The target is a head-tail adaptor protein from Actinomadura, and the sequence shown may be just one domain of it.

Target: MGNPVGAVMGLLAATLGPDSLTVIQPGPTDAHGDPAGPDARALVAGCQVQPAGSTENNDSGDTVTTRMRVYAPAYAPVTATSRIEWNTLPWDVEGEPQVWPGPTGAPHHMEFVIVRTTG

Starting binder: SPEMERRVLAALKKVFGKRYDAFMRENGEEVRNLLPIMTSKAQVAALLEAIFKQHGSEEQEKEALRLLGL

This is the structural model for those sequences.
């Protein structure tokens, strides 16, 4: 239920799916590791988020790492150090985001994994 | 950066001409939310490609890239 004018009508690229996520660029920290400035945030629409499995870590007991694979527009400002907010939960980026070519060889989308650990 | 955002919007205005206002009415919020967080020329170039593939032409994309030195 959104505003019919100006809401999601402005699609910059062909949508990969119905999901939106917020990309968070961490702000700077001081010499003590404390925050020294604000995070930057950008909403990226037109993504597709899919389950990519869960892994139980037995080294310290009952922790579960949940992974989701994300397909995003090639311009998404996601790096390996980005944090992601999706489904109202915080996620970390695992590994390096990869830009994939389309059928014509030009960059078409970005693919990356987000992880969340519970326990 | 604010400087990069200003340069990109100026290039879009020049390349779209009289269609710029309509484009920004429909898409401007998303563009203005994305540009400040972008940290590389490659991200900006990918954004311009996406914009002109959907809303313009390959020739307009090339002109925008030229104006921005990309």
């Amino acid at each position: 239920m959104g505003n019919p004018v100006g809401a999601v009508m402005g699609l910059l690229a062909a949508t990969l799916g119905p999901d939106s996520l917020t990309v968070i660029q961490p702000g700077p920290t001081d010499a003590h590791g404390d925050p020294a400035g604000p995070d930057a945030r950008a909403l990226v629409a037109g993504c597709q988020v899919q389950p990519a499995g869960s892994t139980e870590n037995n080294d310290s007991g009952d922790t579960v790492t949940t992974r989701m694979r994300v397909y995003a527009p090639a311009y998404a400002p996601v790096t390996a150090t980005s944090r992601i907010e999706w489904n109202t939960l915080p996620w970390d980026v695992e590994g390096e985001p990869q830009v994939w070519p389309g059928p014509t060889g030009a960059p078409h989308h970005m693919e990356f994994v987000i992880v969340r650990t519970t326990g | 950066s604010p400087e990069m955002e200003r340069r990109v919007l100026a290039a879009l205005k020049k390349v779209f001409g009289k269609r710029y206002d309509a484009f920004m009415r429909e898409n401007g919020e998303e563009v203005r939310n994305l540009l400040p967080i972008m940290t590389s020329k490659a991200q900006v170039a990918a954004l311009l490609e996406a914009i002109f593939k959907q809303h313009g032409s390959e020739e307009q994309e090339k002109e925008a890239l030229r104006l921005l030195g990309l």

Every structure and every binding effect described here is computed; none has been measured.

Is binding to the target diminished in the E26Y/N33L/A50V mutant? Yes, by a large predicted margin, so the starting design remains the running best. In that design A50, on the binder's helix 3, lies against the target's Y75, while E26 and N33, on helix 2, make only slight contact with the target's G10 and with its R41 and A42. The model finds no reliable placement for the mutant. Valine is bulkier than alanine, so crowding near Y75 is one possible cause, but the three replacements aren't separated.

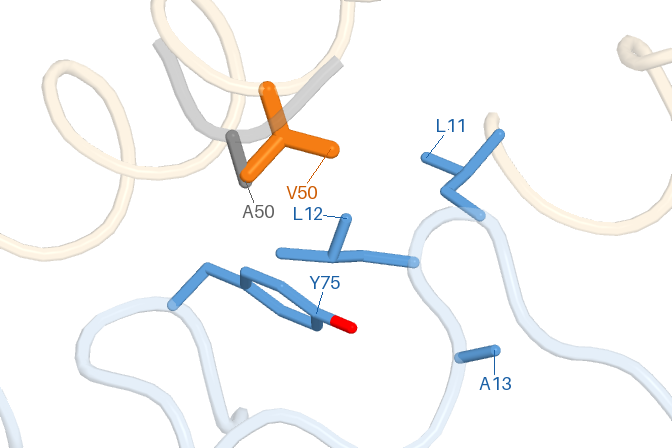
A50V in close-up, with the old side chain in gray, the new one in orange and the target's residues, including L12 and Y75, in blue. These views use one predicted model apiece and draw its polar contacts as dashes; the text follows the consensus of the predictions, so the two can differ.

True or false: E26I/I37T would cost the binder some of its binding to the target. True; a large loss is predicted, and the running best is unchanged. I37, near the end of helix 2, touches a broad patch of the target: V23, Q25, A40, R41, A42 and P77. E26 only grazes G10. With both replaced, the predicted pose is no longer dependable. Threonine is smaller and more polar than isoleucine, so it probably covers that patch less well, though E26I may share the blame.

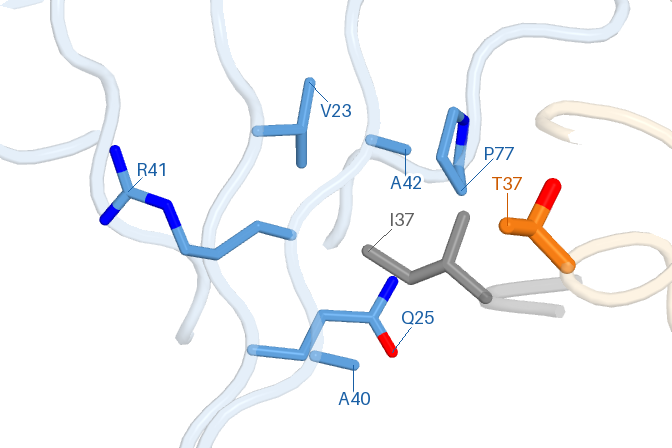
I37T in close-up, beside target residues V23, Q25, A40, R41, A42 and P77.

Would you keep the N27Y/N33M/Q43F mutant or drop it? Drop it; predicted binding suffers badly, and the starting design stays in place. Before the change, N27 on helix 2 rests against the target's L12, Q43 on helix 3 against its P77, and N33 lightly meets R41 and A42. Afterwards the model can't place the binder with any certainty. All three new side chains are larger, and two are aromatic, so excess bulk is a reasonable suspicion. Which one matters most can't be told.

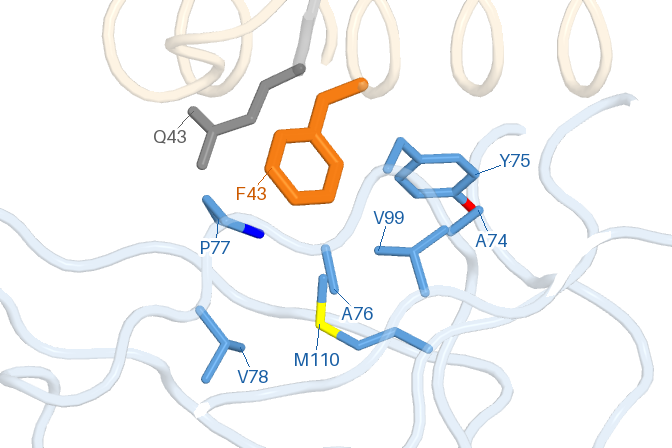
Q43F in close-up, with target residues including Y75, A76 and P77.

After L47F/E49W, how well does this binder bind? Probably less well than before, a plain drop rather than a large one, so the running best stands. L47, on helix 3, sits against the target's Y75. E49, on the same helix, has no steady contact with the target. The mutant's pose isn't reliable enough to read new contacts from. Phenylalanine beside a tyrosine is reasonable chemistry, so this result alone doesn't condemn L47F; the large, less polar tryptophan at position 49 could equally be responsible.

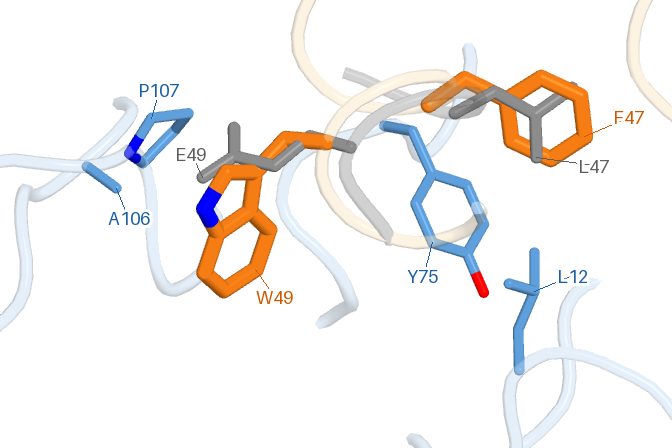
L47F and E49W in close-up, with target residues L12, Y75, A106 and P107.

Would swapping the running best for the I37L/M38F mutant improve our hit against the target? Yes, a predicted improvement, and this mutant becomes the running best. L37 keeps contact with the target's Q25 and P77 but gives up V23, A40, R41 and A42. F38, in the loop after helix 2, still meets Y75, as M38 did. Elsewhere, N33 gains contact with A42 and Q43 loses its close contact with P77. An aromatic ring facing Y75 may help, but the pair was tried together, and the contact changes run both ways.

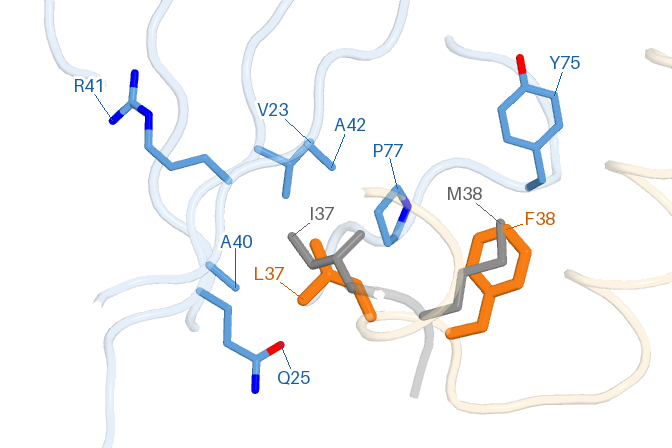
I37L and M38F in close-up, with target residues including Q25, Y75 and P77.

Is binding to the target diminished in the N33L/Q54N mutant? Yes, greatly, according to the prediction, and the I37L/M38F design is kept. N33 now rests on the target's A42, and Q54, on helix 3, rests on its L12. Neither contact can be followed into the mutant, whose pose is uncertain. Asparagine is shorter than glutamine, so it may reach the target's loop less well. N33L could also contribute.

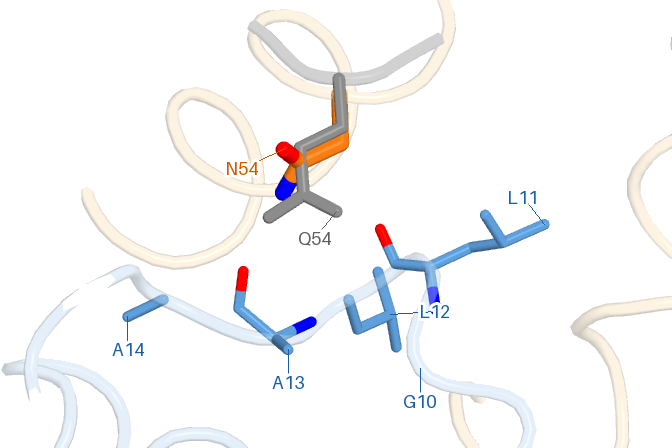
Q54N in close-up, the mutant laid onto the earlier design's pose, with target residues G10 to A14.

True or false: E26D/N27V/L37W would cost the binder some of its binding to the target. True; the predicted loss is large, and the running best doesn't change. L37 lies against the target's Q25 and P77, while E26 lightly meets L11, and N27 lightly meets M9, L11 and L12. The model gives no trustworthy arrangement for the mutant. Tryptophan is much larger than leucine and may not fit at position 37, but the two helix 2 replacements nearer L11 cloud the verdict.

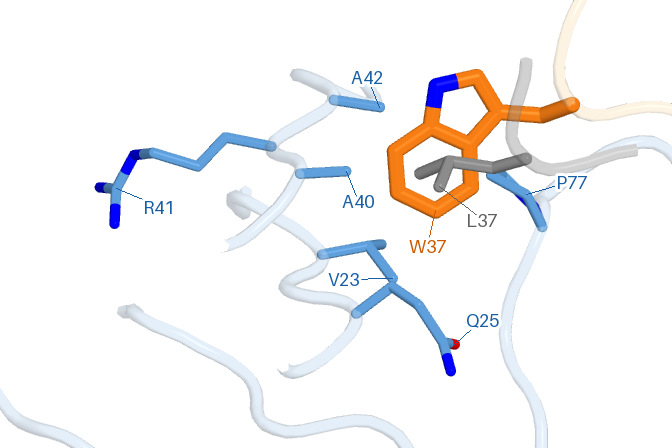
L37W in close-up, with target residues V23, Q25, A40, R41, A42 and P77.

Would you keep the L34D/F38W/Q43M mutant or drop it? Drop it; binding is predicted to suffer severely, and the running best holds. L34, on helix 2, touches the target's A42, Y75 and P77. F38 meets Y75, and Q43 has light contact with Y75, A76 and P77. The mutant's placement is unresolved. Aspartate puts a negative charge where leucine had met mostly nonpolar surface, which probably hurts, although the other two replacements can't be cleared.

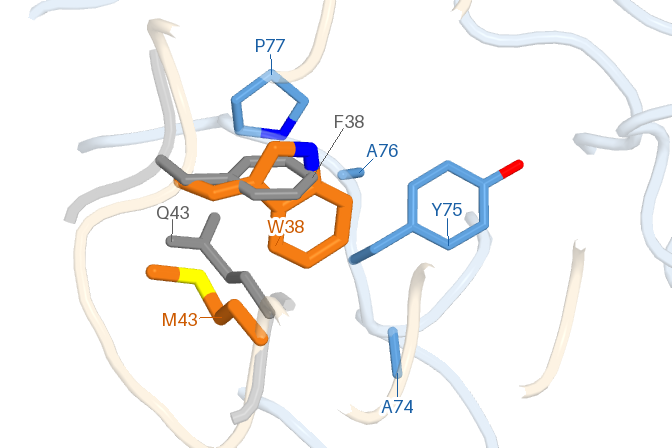
Q43M and F38W in close-up, the mutant laid onto the earlier design's pose, with target residues A74, Y75, A76 and P77.

After A11V/P36A, how well does this binder bind? Probably better than before, and the mutant becomes the running best. Neither residue, A11 on helix 1 or P36 on helix 2, steadily touches the target before or after. The one contact gained is elsewhere: Q54 now also rests on the target's A13. Contacts don't really explain the gain. Alanine suits a helix better than proline does, so a steadier binder is a possible reason, but nothing here tests it.

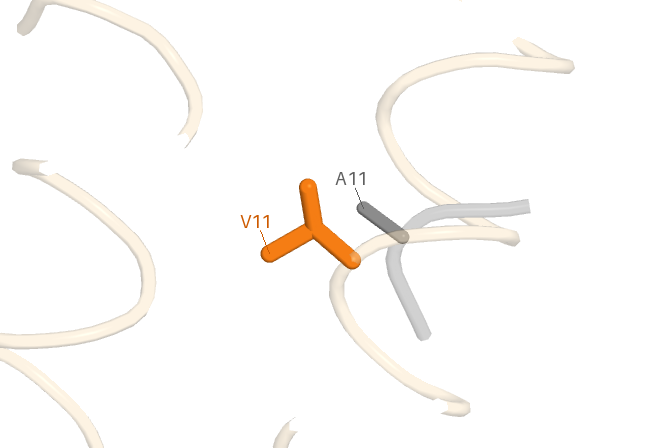
A11V in close-up, where no target residue is near enough to be drawn.

Would swapping the running best for the L34F/Q43F/Q54H mutant improve our hit against the target? No, a large predicted setback; the A11V/P36A design is retained. L34 covers A42, Y75 and P77 of the target, Q43 lightly meets Y75, A76 and P77, and Q54 both rests on A13 and hydrogen-bonds through its side chain to A13's backbone. No dependable pose emerges for the mutant. Phenylalanine is bulkier than leucine or glutamine, so crowding is plausible, but losing Q54 may matter as well.

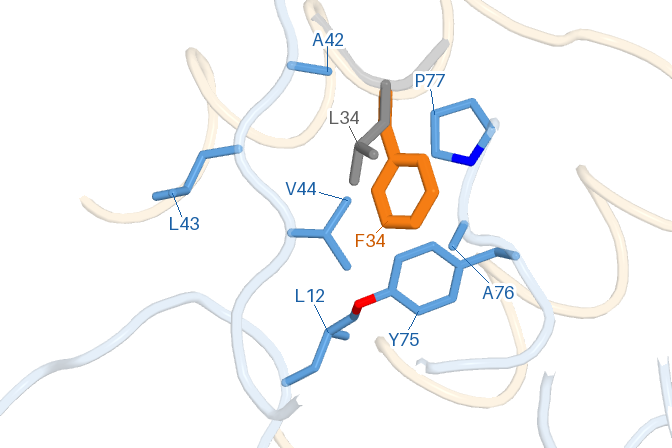
L34F in close-up, the mutant laid onto the earlier design's pose, with target residues including A42, Y75 and P77.

Is binding to the target diminished in the A46W/L47F/K53E mutant? No; it is predicted to be enhanced, and this mutant is the new running best. All three positions are on helix 3. A46 touched the target's A74 and Y75; W46 keeps both and adds V99 and H108. F47 keeps Y75 and adds L12, while E53 only skims P107. N27 regains L12, and H55's side chain hydrogen-bonds to L12's backbone, though Q54 loses its bond to A13's. The larger aromatic surface probably helps, but no single replacement has earned the credit.

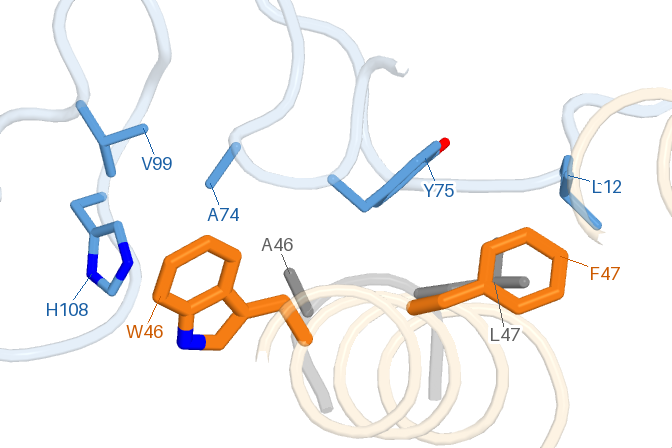
A46W and L47F in close-up, with target residues L12, A74, Y75, V99 and H108.

True or false: L37K/W46S would cost the binder some of its binding to the target. True; the predicted cost is large, and the running best stays. L37 sits on the target's P77, and W46 spans A74, Y75, V99 and H108. The model can't settle the mutant on the target. Serine is small and polar, so it can't offer tryptophan's broad aromatic surface. Lysine's positive charge beside P77 may add to the damage.

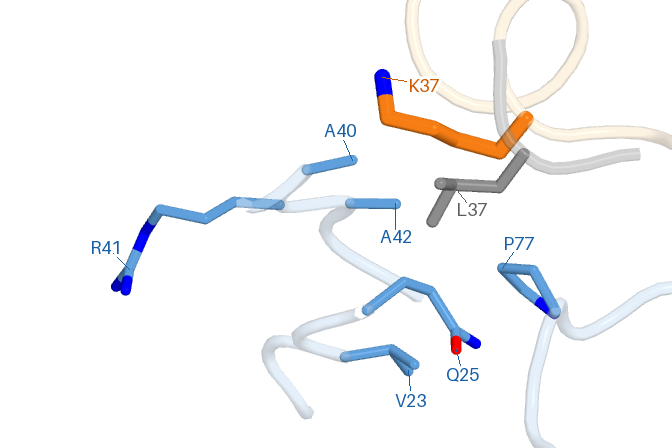
L37K in close-up, with target residues V23, Q25, A40, R41, A42 and P77.

Would you keep the L37R/F47Y/E49R mutant or drop it? Drop it; predicted binding falls sharply, and the running best is untouched. L37 contacts the target's P77, F47 contacts L12 and Y75, and E49 has no steady partner. What replaces these contacts is unclear, because the pose is unreliable. Arginine brings charge to a spot where leucine met a nonpolar proline, a likely problem. F47Y is a milder change, adding one hydroxyl, and its share is unknown.

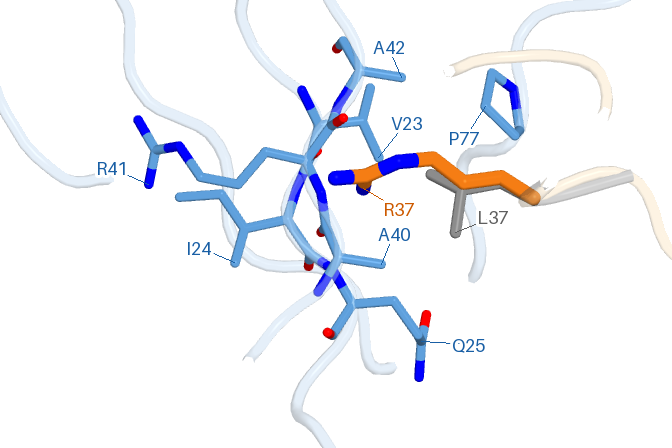
L37R in close-up, the mutant laid onto the earlier design's pose, with target residues including Q25, A42 and P77.

After E30Y/L34Q/W46S, how well does this binder bind? Probably much less well than before, so the A46W/L47F/K53E design remains. E30, on helix 2, lies against the target's L12; L34 meets A42, Y75 and P77; W46 covers A74, Y75, V99 and H108. None of this can be traced in the mutant, which lacks a credible pose. L34Q and W46S both swap nonpolar surface for polar groups, which probably weakens the contact, but E30Y is not excluded.

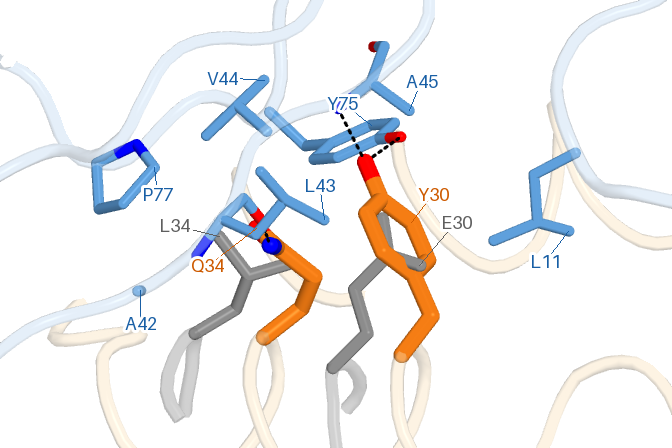
E30Y and L34Q in close-up, with target residues including L11, A42, Y75 and P77.

Would swapping the running best for the F23E/F38V/F47E mutant improve our hit against the target? No, a large predicted setback, and the running best survives. F23, on helix 2, rests on the target's L12, F38 on Y75 and P77, and F47 on L12 and Y75. The mutant has no pose worth interpreting. Three aromatic rings vanish at once, two of them replaced by negative charges facing nonpolar L12, which is a likely reason for the loss.

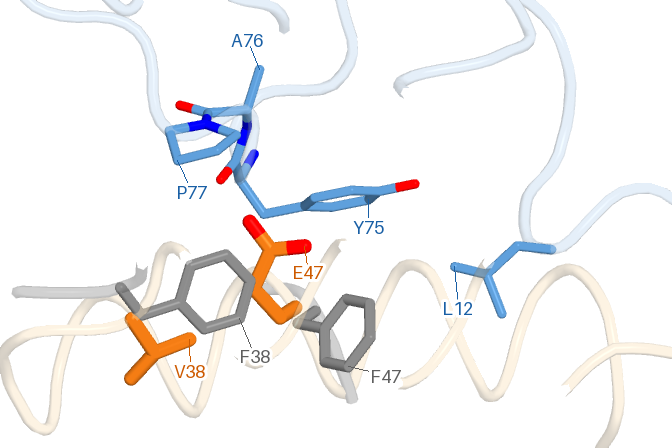
F47E and F38V in close-up, the mutant laid onto the earlier design's pose, with target residues L12, Y75, A76 and P77.

Is binding to the target diminished in the E30D/F47W mutant? Yes, plainly though not drastically, by prediction, and the running best is kept. Here the pose shifts. D30 moves from the target's L12 to L43, and W47 holds Y75 but trades L12 for L11. F23, N27 and V31 all lose L12. That shared loss probably accounts for the drop, though which replacement causes the shift is unresolved.

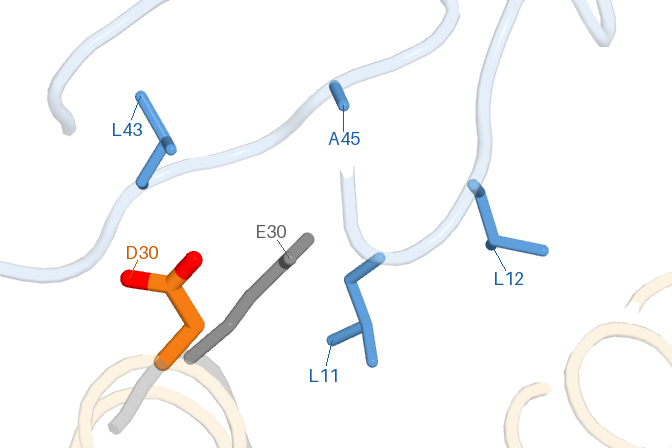
E30D in close-up, with target residues L11, L12, L43 and A45.

The overall best is therefore the A46W/L47F/K53E mutant, which also carries I37L, M38F, A11V and P36A. It is predicted to bind far better than the starting design, with a confident interface.

Final binder: SPEMERRVLAVLKKVFGKRYDAFMRENGEEVRNLLALFTSKAQVAWFLEAIFEQHGSEEQEKEALRLLGL

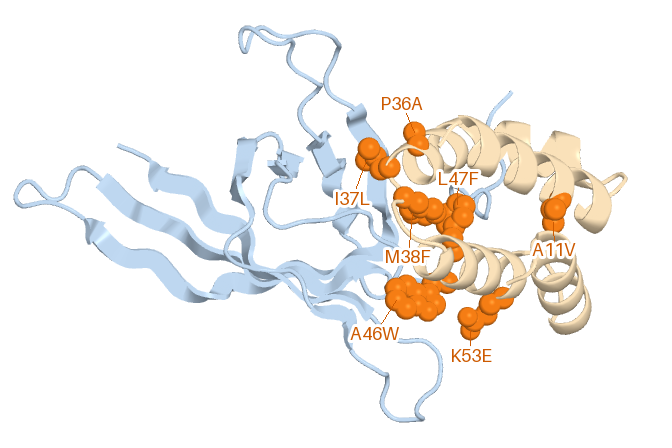
The whole final complex, with the target in pale blue, the binder in pale orange and the side chains that differ from the start as orange spheres.

What does this target want from a binder? The predictions favor nonpolar and aromatic side chains over two areas. Around the target's L12, F23, V31, F47 and I51 supply nonpolar surface, joined by N27 and E30. Around Y75 and P77, L34, F38, W46, F47 and A50 do most of the work, with L37 on P77.

Position 37 appears to want a mid-sized nonpolar residue: isoleucine and leucine both serve, while mutants with threonine, tryptophan, lysine or arginine there all fare worse. Leucine at 34 is best left alone, since aspartate, glutamine and phenylalanine all appear in failed mutants. Phenylalanine is the favored choice at 38 and 47, and tryptophan at 46, where serine twice accompanies a large loss.

Polar residues matter too. E26, Q54 and H55 can hydrogen-bond through their side chains to the backbone of the target's loop from G10 to A13, and no replacement tried at 26 or 54 comes out ahead. Avoid charge facing the nonpolar patches, and be wary of extra bulk at 43 and 50. Most of these replacements were tested in combination, so each warning about a single position remains provisional.